# Shaping a minibinder against a PfkB family carbohydrate kinase

A leucine on one of the target's strands stood at a meeting point of the starting interface, where a binder strand paired with its backbone and a binder helix rested against its side chain. The target was a PfkB family carbohydrate kinase from Gammaproteobacteria, possibly a single domain of it, and the binder was a 92-residue miniprotein.

Target sequence: MDAGKQAGALVILNPAPWKPVEHALLRKVDLLTPNATEAGLMTGRRVDSLTAAAEAADVLHAQGARNVIINLGASGALLSEHGVKSPI

Starting binder: GEYEEDITVEETLNVYDTKGRRYEVRVLRVKKGKNRVEVEVEVKGLSDEQQRLLAASYIAERDYFEEVRGLKIYRMRMRREGNRTILEFELL

The two are predicted to dock like this:
């Protein structure tokens, strides 16, 4: 994609629960924005806390998502950037 | 012109990173059109990159593109107007 033009633009995928998202598509977008239900369907996990959301985000990163925001409703949202752990 | 609704919204979202840090995102105004949404936000203590990433949580929670079923793909751009940040979402 237009790497030199993306300094101010992102491509965002909002996954519907109607069908599976191909991993090739996940690798092409900048940001995946599931709610807790959609994240659960995509990962096979119950997403009912910030900790569970972080674990689900790790699964989504393994599927190819670069950045993930999981919407948790009244509990807020979980942001997981880049999917690469900081060096220790 | 391009926008059918222009709504003042006083909404606050709490966003957490994987290290448990909390960021507060205030959503102030939304302009909605057929395939385009502008969201005005106020974000304390965040980089431009973080602001871009956080804006999508608001759109994902609110089905502003009601005529579209299935997966939704957006292009988002960010600009500044004074001390306010404007996020423009375009359905692809």

All structures were computed, as was every verdict on binding, and none was measured.

That leucine was target Leu79. The binder's second strand formed backbone hydrogen bonds with it and with target Ala77, while the binder's fifth strand ran along target Leu10 to Asn14. The binder's first helix lay across a largely nonpolar patch that included target Leu10, Leu31, Ile69 and Leu79. Each candidate was made from the current lead, the best design up to that point, and compared with it. All mutations were in the binder.

## 1. R52H+I73N

This candidate ranked level with the starting design, which remained the current lead. In the helix, Arg52 had rested on target Ala7 and Leu10, whereas histidine found no lasting partner. In the fifth strand, Ile73 had lain against target Leu13, and the polar asparagine only grazed target Leu10 and Val11.

The binder also shifted, with its Gln50 gaining a hydrogen bond to target Glu81 as its Leu53 left target Leu79 and Glu81. Gains and losses may have cancelled.

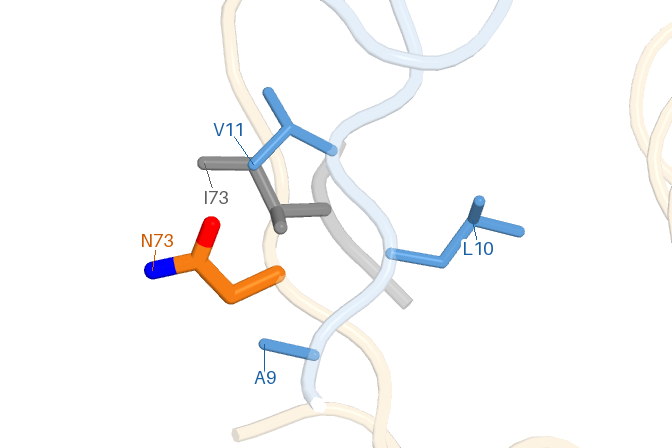
I73N near target Ala9, Leu10 and Val11, with the old binder overlaid on the new pose, the old side chain gray, the new one orange and target residues blue. In every panel, a dashed line is a polar contact in that particular model; the text counts only contacts that most of the models share.

## 2. Y16L

Y16L was predicted to impair binding and was set aside. Tyr16, in the second strand, had leaned on target Leu50 while its backbone bonded to target Ala77 and Leu79. Leucine held none of these steadily, and a new hydrogen bond from binder Ser57 to target Asn71 did not compensate. Since leucine has the same backbone groups, the flat ring had probably helped hold the strand in position for pairing.

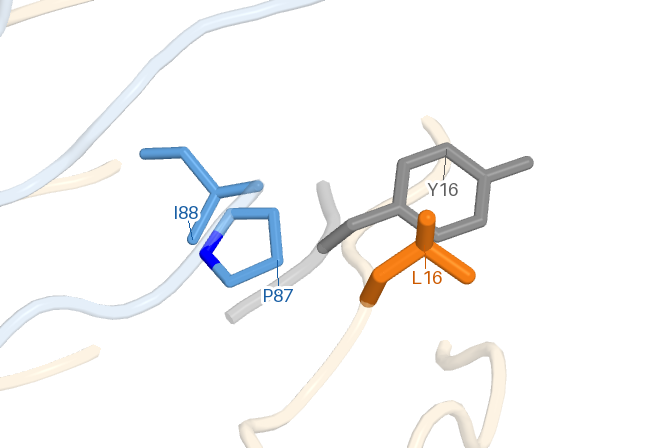
Y16L near target Pro87 and Ile88, with the old binder overlaid on the new pose.

## 3. N14M+R77V

Together, these mutations were predicted to destabilize the complex severely, and both were dropped. Binder Asn14, in the second strand, had formed a backbone hydrogen bond with target Ala77, and Arg77, in the fifth, had touched target Ala9. Each polar side chain became nonpolar, but the candidate had no reliable placement on the target, and neither mutation could be blamed individually.

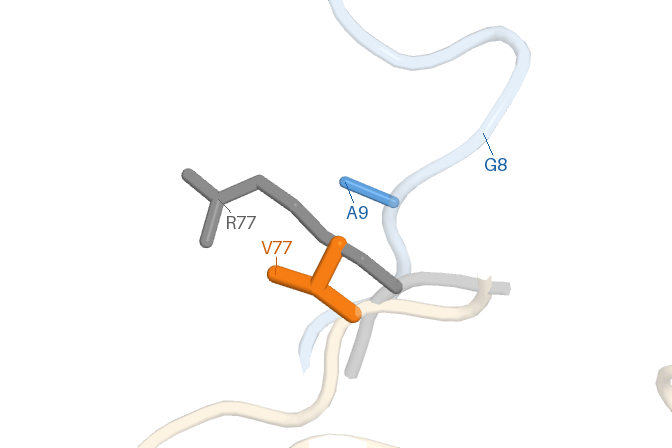
R77V near target Gly8 and Ala9, with the variant overlaid on the earlier pose.

## 4. L54A

L54A ranked higher and became the current lead. The helix residue Leu54 had pressed against target Leu79, while alanine merely brushed target Ile69. Binder Val15 also lost contact with target Ala77, and binder Leu71 with target Ala16.

Lost contacts alone could not explain a gain. Possibly the leucine had crowded this spot, and a methyl group let the helix settle more comfortably while preserving its helical character.

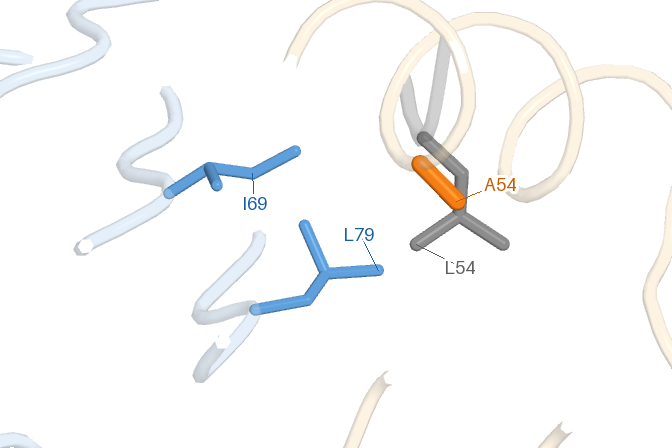
L54A beside target Ile69 and Leu79.

## 5. A54P

Proline at the same position was predicted to impair binding greatly and was not kept. Alanine's light touch on target Ile69 gave way to a complex that could not be modelled with confidence. Proline lacks the amide hydrogen needed for helical hydrogen bonding, so it probably distorted the helix.

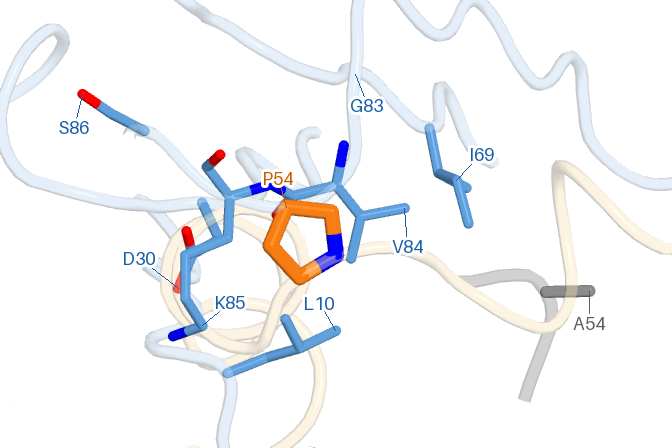
A54P, overlaid on the earlier pose, with target residues including Leu10, Ile69 and Val84.

## 6. R52E

R52E left predicted binding essentially unchanged, and the current lead kept its arginine. That helix residue had rested on target Leu10, whereas glutamate made no persistent contact. Tolerance of a charge reversal suggested that the positive charge contributed little.

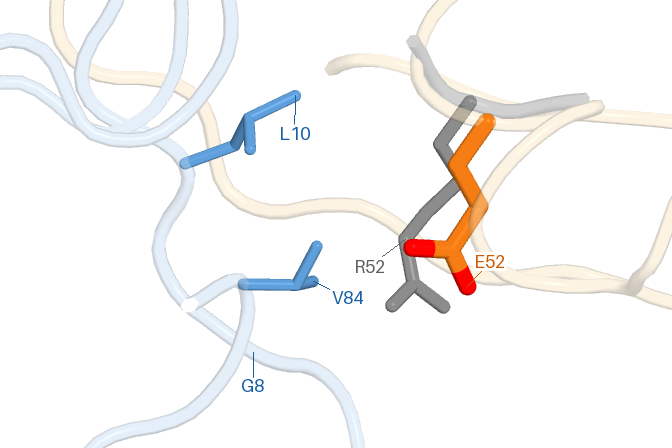
R52E near target Gly8, Leu10 and Val84.

## 7. Y16H

The Y16H candidate ranked alongside the current lead without replacing it. Like tyrosine, histidine lay against target Leu50 and maintained the backbone bonds to target Ala77 and Leu79. It added a hydrogen bond to the backbone of target Ser75, with no evident benefit. Set beside the leucine result, this suggested that a flat aromatic ring mattered more here than hydrophobicity alone.

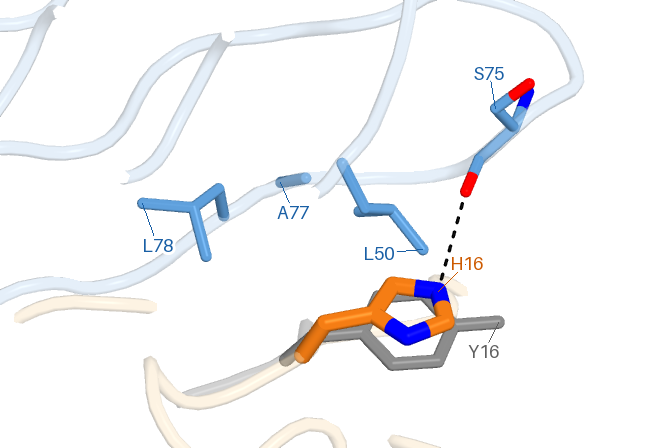
Y16H with target Leu50, Ser75, Ala77 and Leu78.

## 8. K72W

K72W was predicted to destabilize the complex, so lysine stayed. Both residues bonded through the backbone of the fifth strand to target Asn14, and the contacts therefore did not explain the decline. The large indole gained no steady packing partner and may have suited this position less well than a flexible, charged chain.

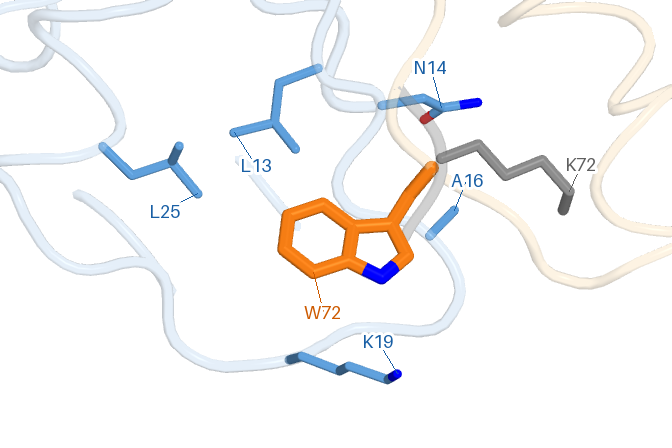
K72W near target Leu13, Asn14, Ala16, Lys19 and Leu25.

## 9. A54D

A54D ranked far lower and was discarded. Where alanine had skimmed target Ile69, aspartate left the binder without a dependable pose. A carboxylate near the nonpolar target Ile69 and Leu79 would be costly to strip of water, and aspartate also favors helices less than alanine does. Either effect could have contributed.

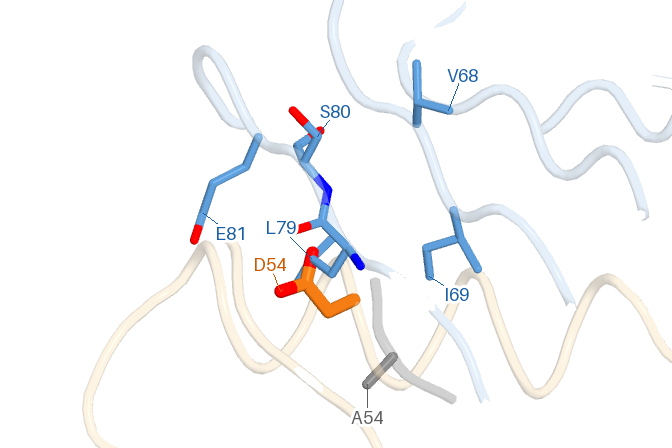
A54D near target Ile69, Leu79 and Glu81, with the variant overlaid on the earlier pose.

## 10. L53T+Y74V

This pair was predicted neither to improve nor to impair binding appreciably, and it was not carried forward. In the helix, Leu53 had contacted target Leu31, Asn67 and Leu79, and threonine exchanged Asn67 for Ile69. In the fifth strand, Tyr74 had bonded to the backbone of target Ile12, whereas valine bonded to that of target Leu10 and nestled against both side chains.

Binder Glu49 also gained a hydrogen bond to target Asn67. The altered backbone partner suggested that the strand could slide along the target without a net penalty.

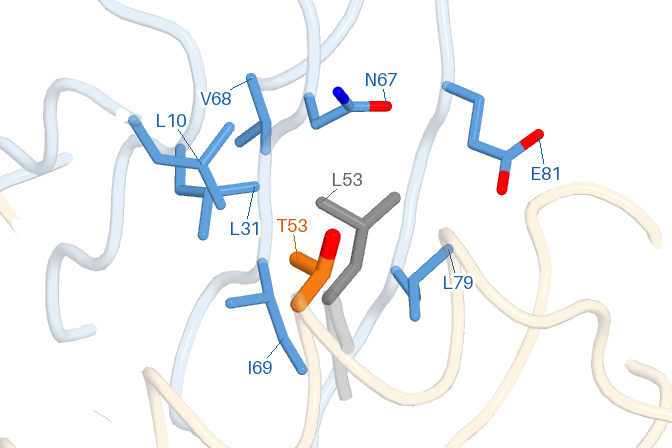
L53T with target residues including Leu31, Asn67, Ile69 and Leu79.

## 11. I73F

With I73F the ranking hardly moved, and the current lead was retained. Isoleucine in the fifth strand had touched target Leu13, and the larger phenylalanine reached target Leu25 and Val29 as well. Binder Leu71 picked up target Lys19 and Val21. The nonpolar surroundings accommodated a ring, but broader contact brought no predicted advantage.

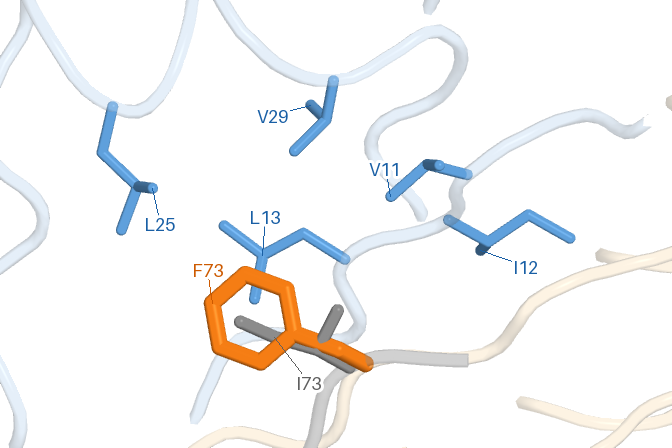
I73F with target Val11, Ile12, Leu13, Leu25 and Val29.

## 12. A56G

Predicted binding was sharply impaired by A56G, which was rejected. Ala56 had only lightly touched target Ile12 and Leu31, yet with glycine no convincing pose emerged. So little contact seemed unlikely to account for the loss. More plausibly, glycine's flexibility weakened the helix that presented the neighboring side chains.

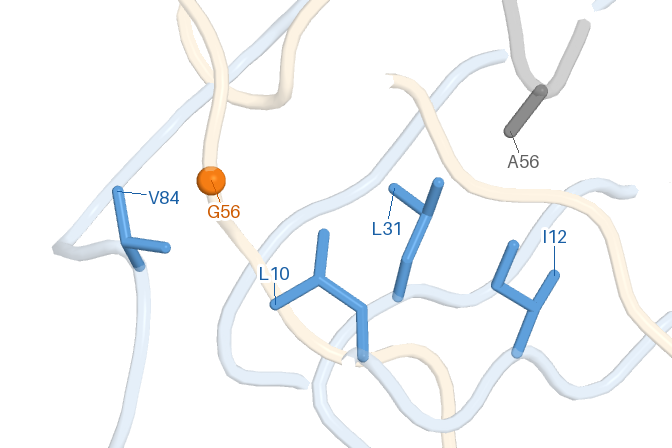
A56G near target Leu10, Ile12, Leu31 and Val84, with the variant overlaid on the earlier pose.

## 13. A60V

A60V was predicted to stabilize the complex and joined L54A in the current lead. Farther along the helix, Ala60 had sat against target Thr33, while valine lay against target Asn14. Although valine favors helices less than alanine, its extra methyl groups may have filled the space beside this target loop more snugly.

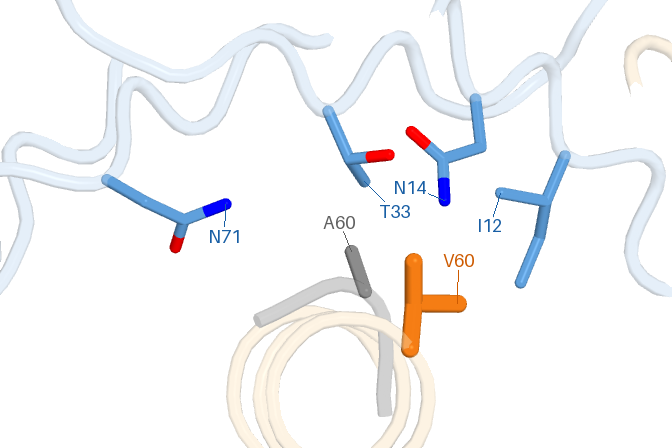
A60V with target Ile12, Asn14, Thr33 and Asn71.

## 14. N14E+R79Q

The candidate fell far below the current lead in rank, and neither mutation was kept. Glu14 preserved the backbone bond that binder Asn14 had made to target Ala77, and binder position 79 had no stable contact as either arginine or glutamine. Elsewhere, binder Gln50 lost its hydrogen bond to target Glu81.

Both mutations made the binder more negative, but the contacts gave little explanation for so large a decline. Binder Asn14 had now been replaced in two poor candidates, though never alone.

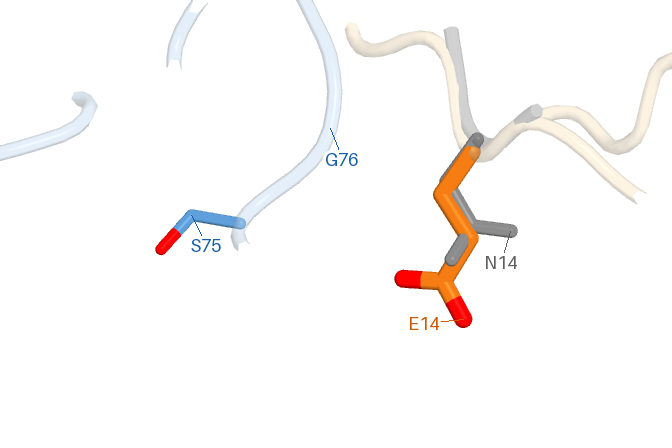
N14E near target Ser75 and Gly76.

## 15. R52L+L53F

These neighboring helix mutations were predicted to improve binding, and both entered the current lead. Arg52 had by now only grazed target Leu10, whereas leucine packed against it. Phe53 kept the partners of Leu53, namely target Leu31, Asn67 and Leu79, but offered them a broader face.

Fuller coverage of the nonpolar patch probably outweighed the approach of binder Glu49 to the similarly charged target Glu81. Neither mutation was tried alone, so the credit belonged to the pair.

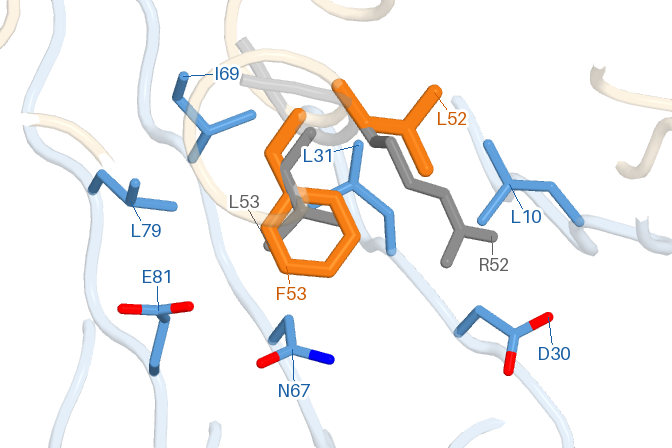
R52L+L53F with target residues including Leu10, Leu31, Asn67 and Leu79.

## 16. D17E

D17E was predicted to destabilize the complex markedly and was not adopted. Asp17, in the second strand, had made glancing contact with target Leu78 and Leu79, which glutamate did not sustain. The binder shifted, its Asn14 and Tyr16 lost their backbone bonds to target Ala77, and its Leu13 left target Gly76.

New contacts, including binder Phe53 with target Leu10, did not make up the difference. Since the charge was unchanged, the shorter aspartate may have supported the local geometry needed for strand pairing.

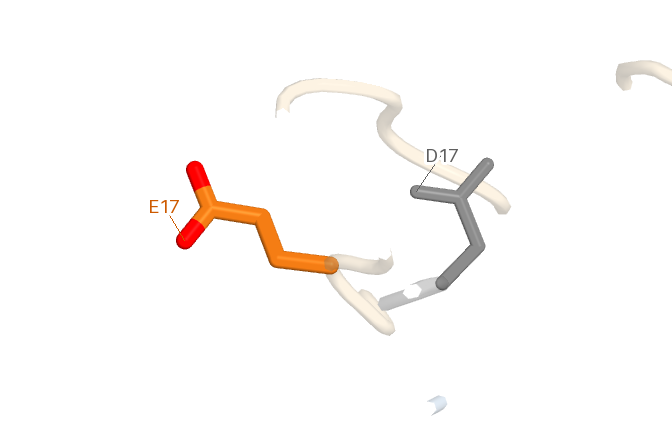
D17E, with the old binder overlaid on the new pose and no target residue close enough to draw.

## 17. V15S+Q50Y

This combination ranked much lower, leaving the current lead in place. Val15 in the second strand and Gln50 in the helix had both contacted target Leu79, and Gln50 had also hydrogen-bonded to target Glu81. With serine and tyrosine, the binder could not be placed reliably. Serine removed a nonpolar, strand-favoring side chain and tyrosine added bulk nearby, so either or both might have been responsible.

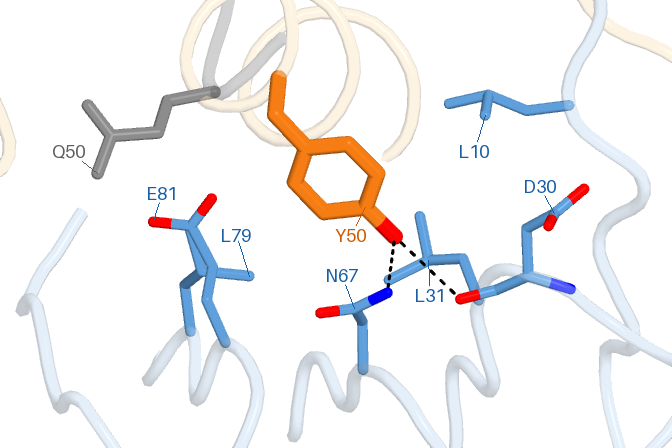
Q50Y with target residues including Leu31, Asn67, Leu79 and Glu81.

## What the target favored

The best design was candidate 15, which carried R52L+L53F+L54A+A60V and ranked far higher than the start, with a confidently predicted interface.

Final binder: GEYEEDITVEETLNVYDTKGRRYEVRVLRVKKGKNRVEVEVEVKGLSDEQQLFAAASYIVERDYFEEVRGLKIYRMRMRREGNRTILEFELL

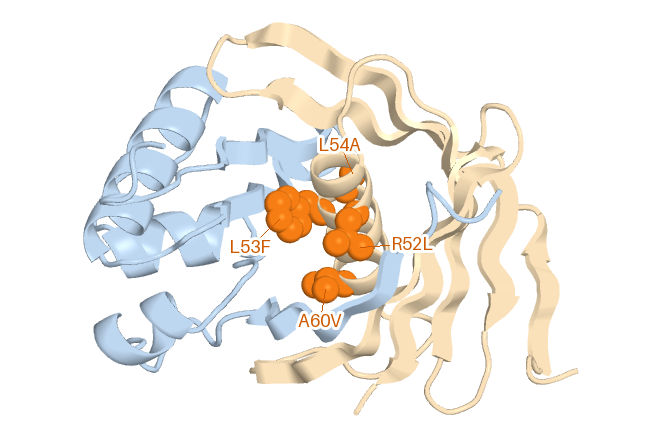
The final complex, with the target pale blue, the binder pale orange and side chains that differ from the start as orange spheres.

The predictions favored backbone pairing on both sides of a closely fitted helix. Binder Asn14 and Tyr16 paired with target Ala77 and Leu79, with an aromatic ring preferred at position 16 and the short aspartate at 17. On the other side, alternate binder residues from Gly70 to Met78 paired with the target from Asn14 back to Gln6. This register was two residues away from the starting one, making its exact alignment less certain.

In the helix, the models favored Leu52 and Phe53 together over target Leu10, Leu31 and Leu79, a small alanine at 54, alanine over glycine at 56, and valine at 60 against target Asn14. Binder Val15 and Gln50 flanked target Leu79, and polar contacts joined binder Asp48, Gln50 and Glu61 to target Gln6, Glu81 and Asn71, respectively, although their individual value was not established.

The predictions argued against proline or aspartate at binder position 54, glycine at 56, leucine at 16, glutamate at 17 and tryptophan at 72. They counselled caution at positions 14, 15, 50, 77 and 79, which were changed only in pairs that ranked far lower. Overall, they favored nonpolar side chains sized to the patch, on a helix and strands that kept their shape.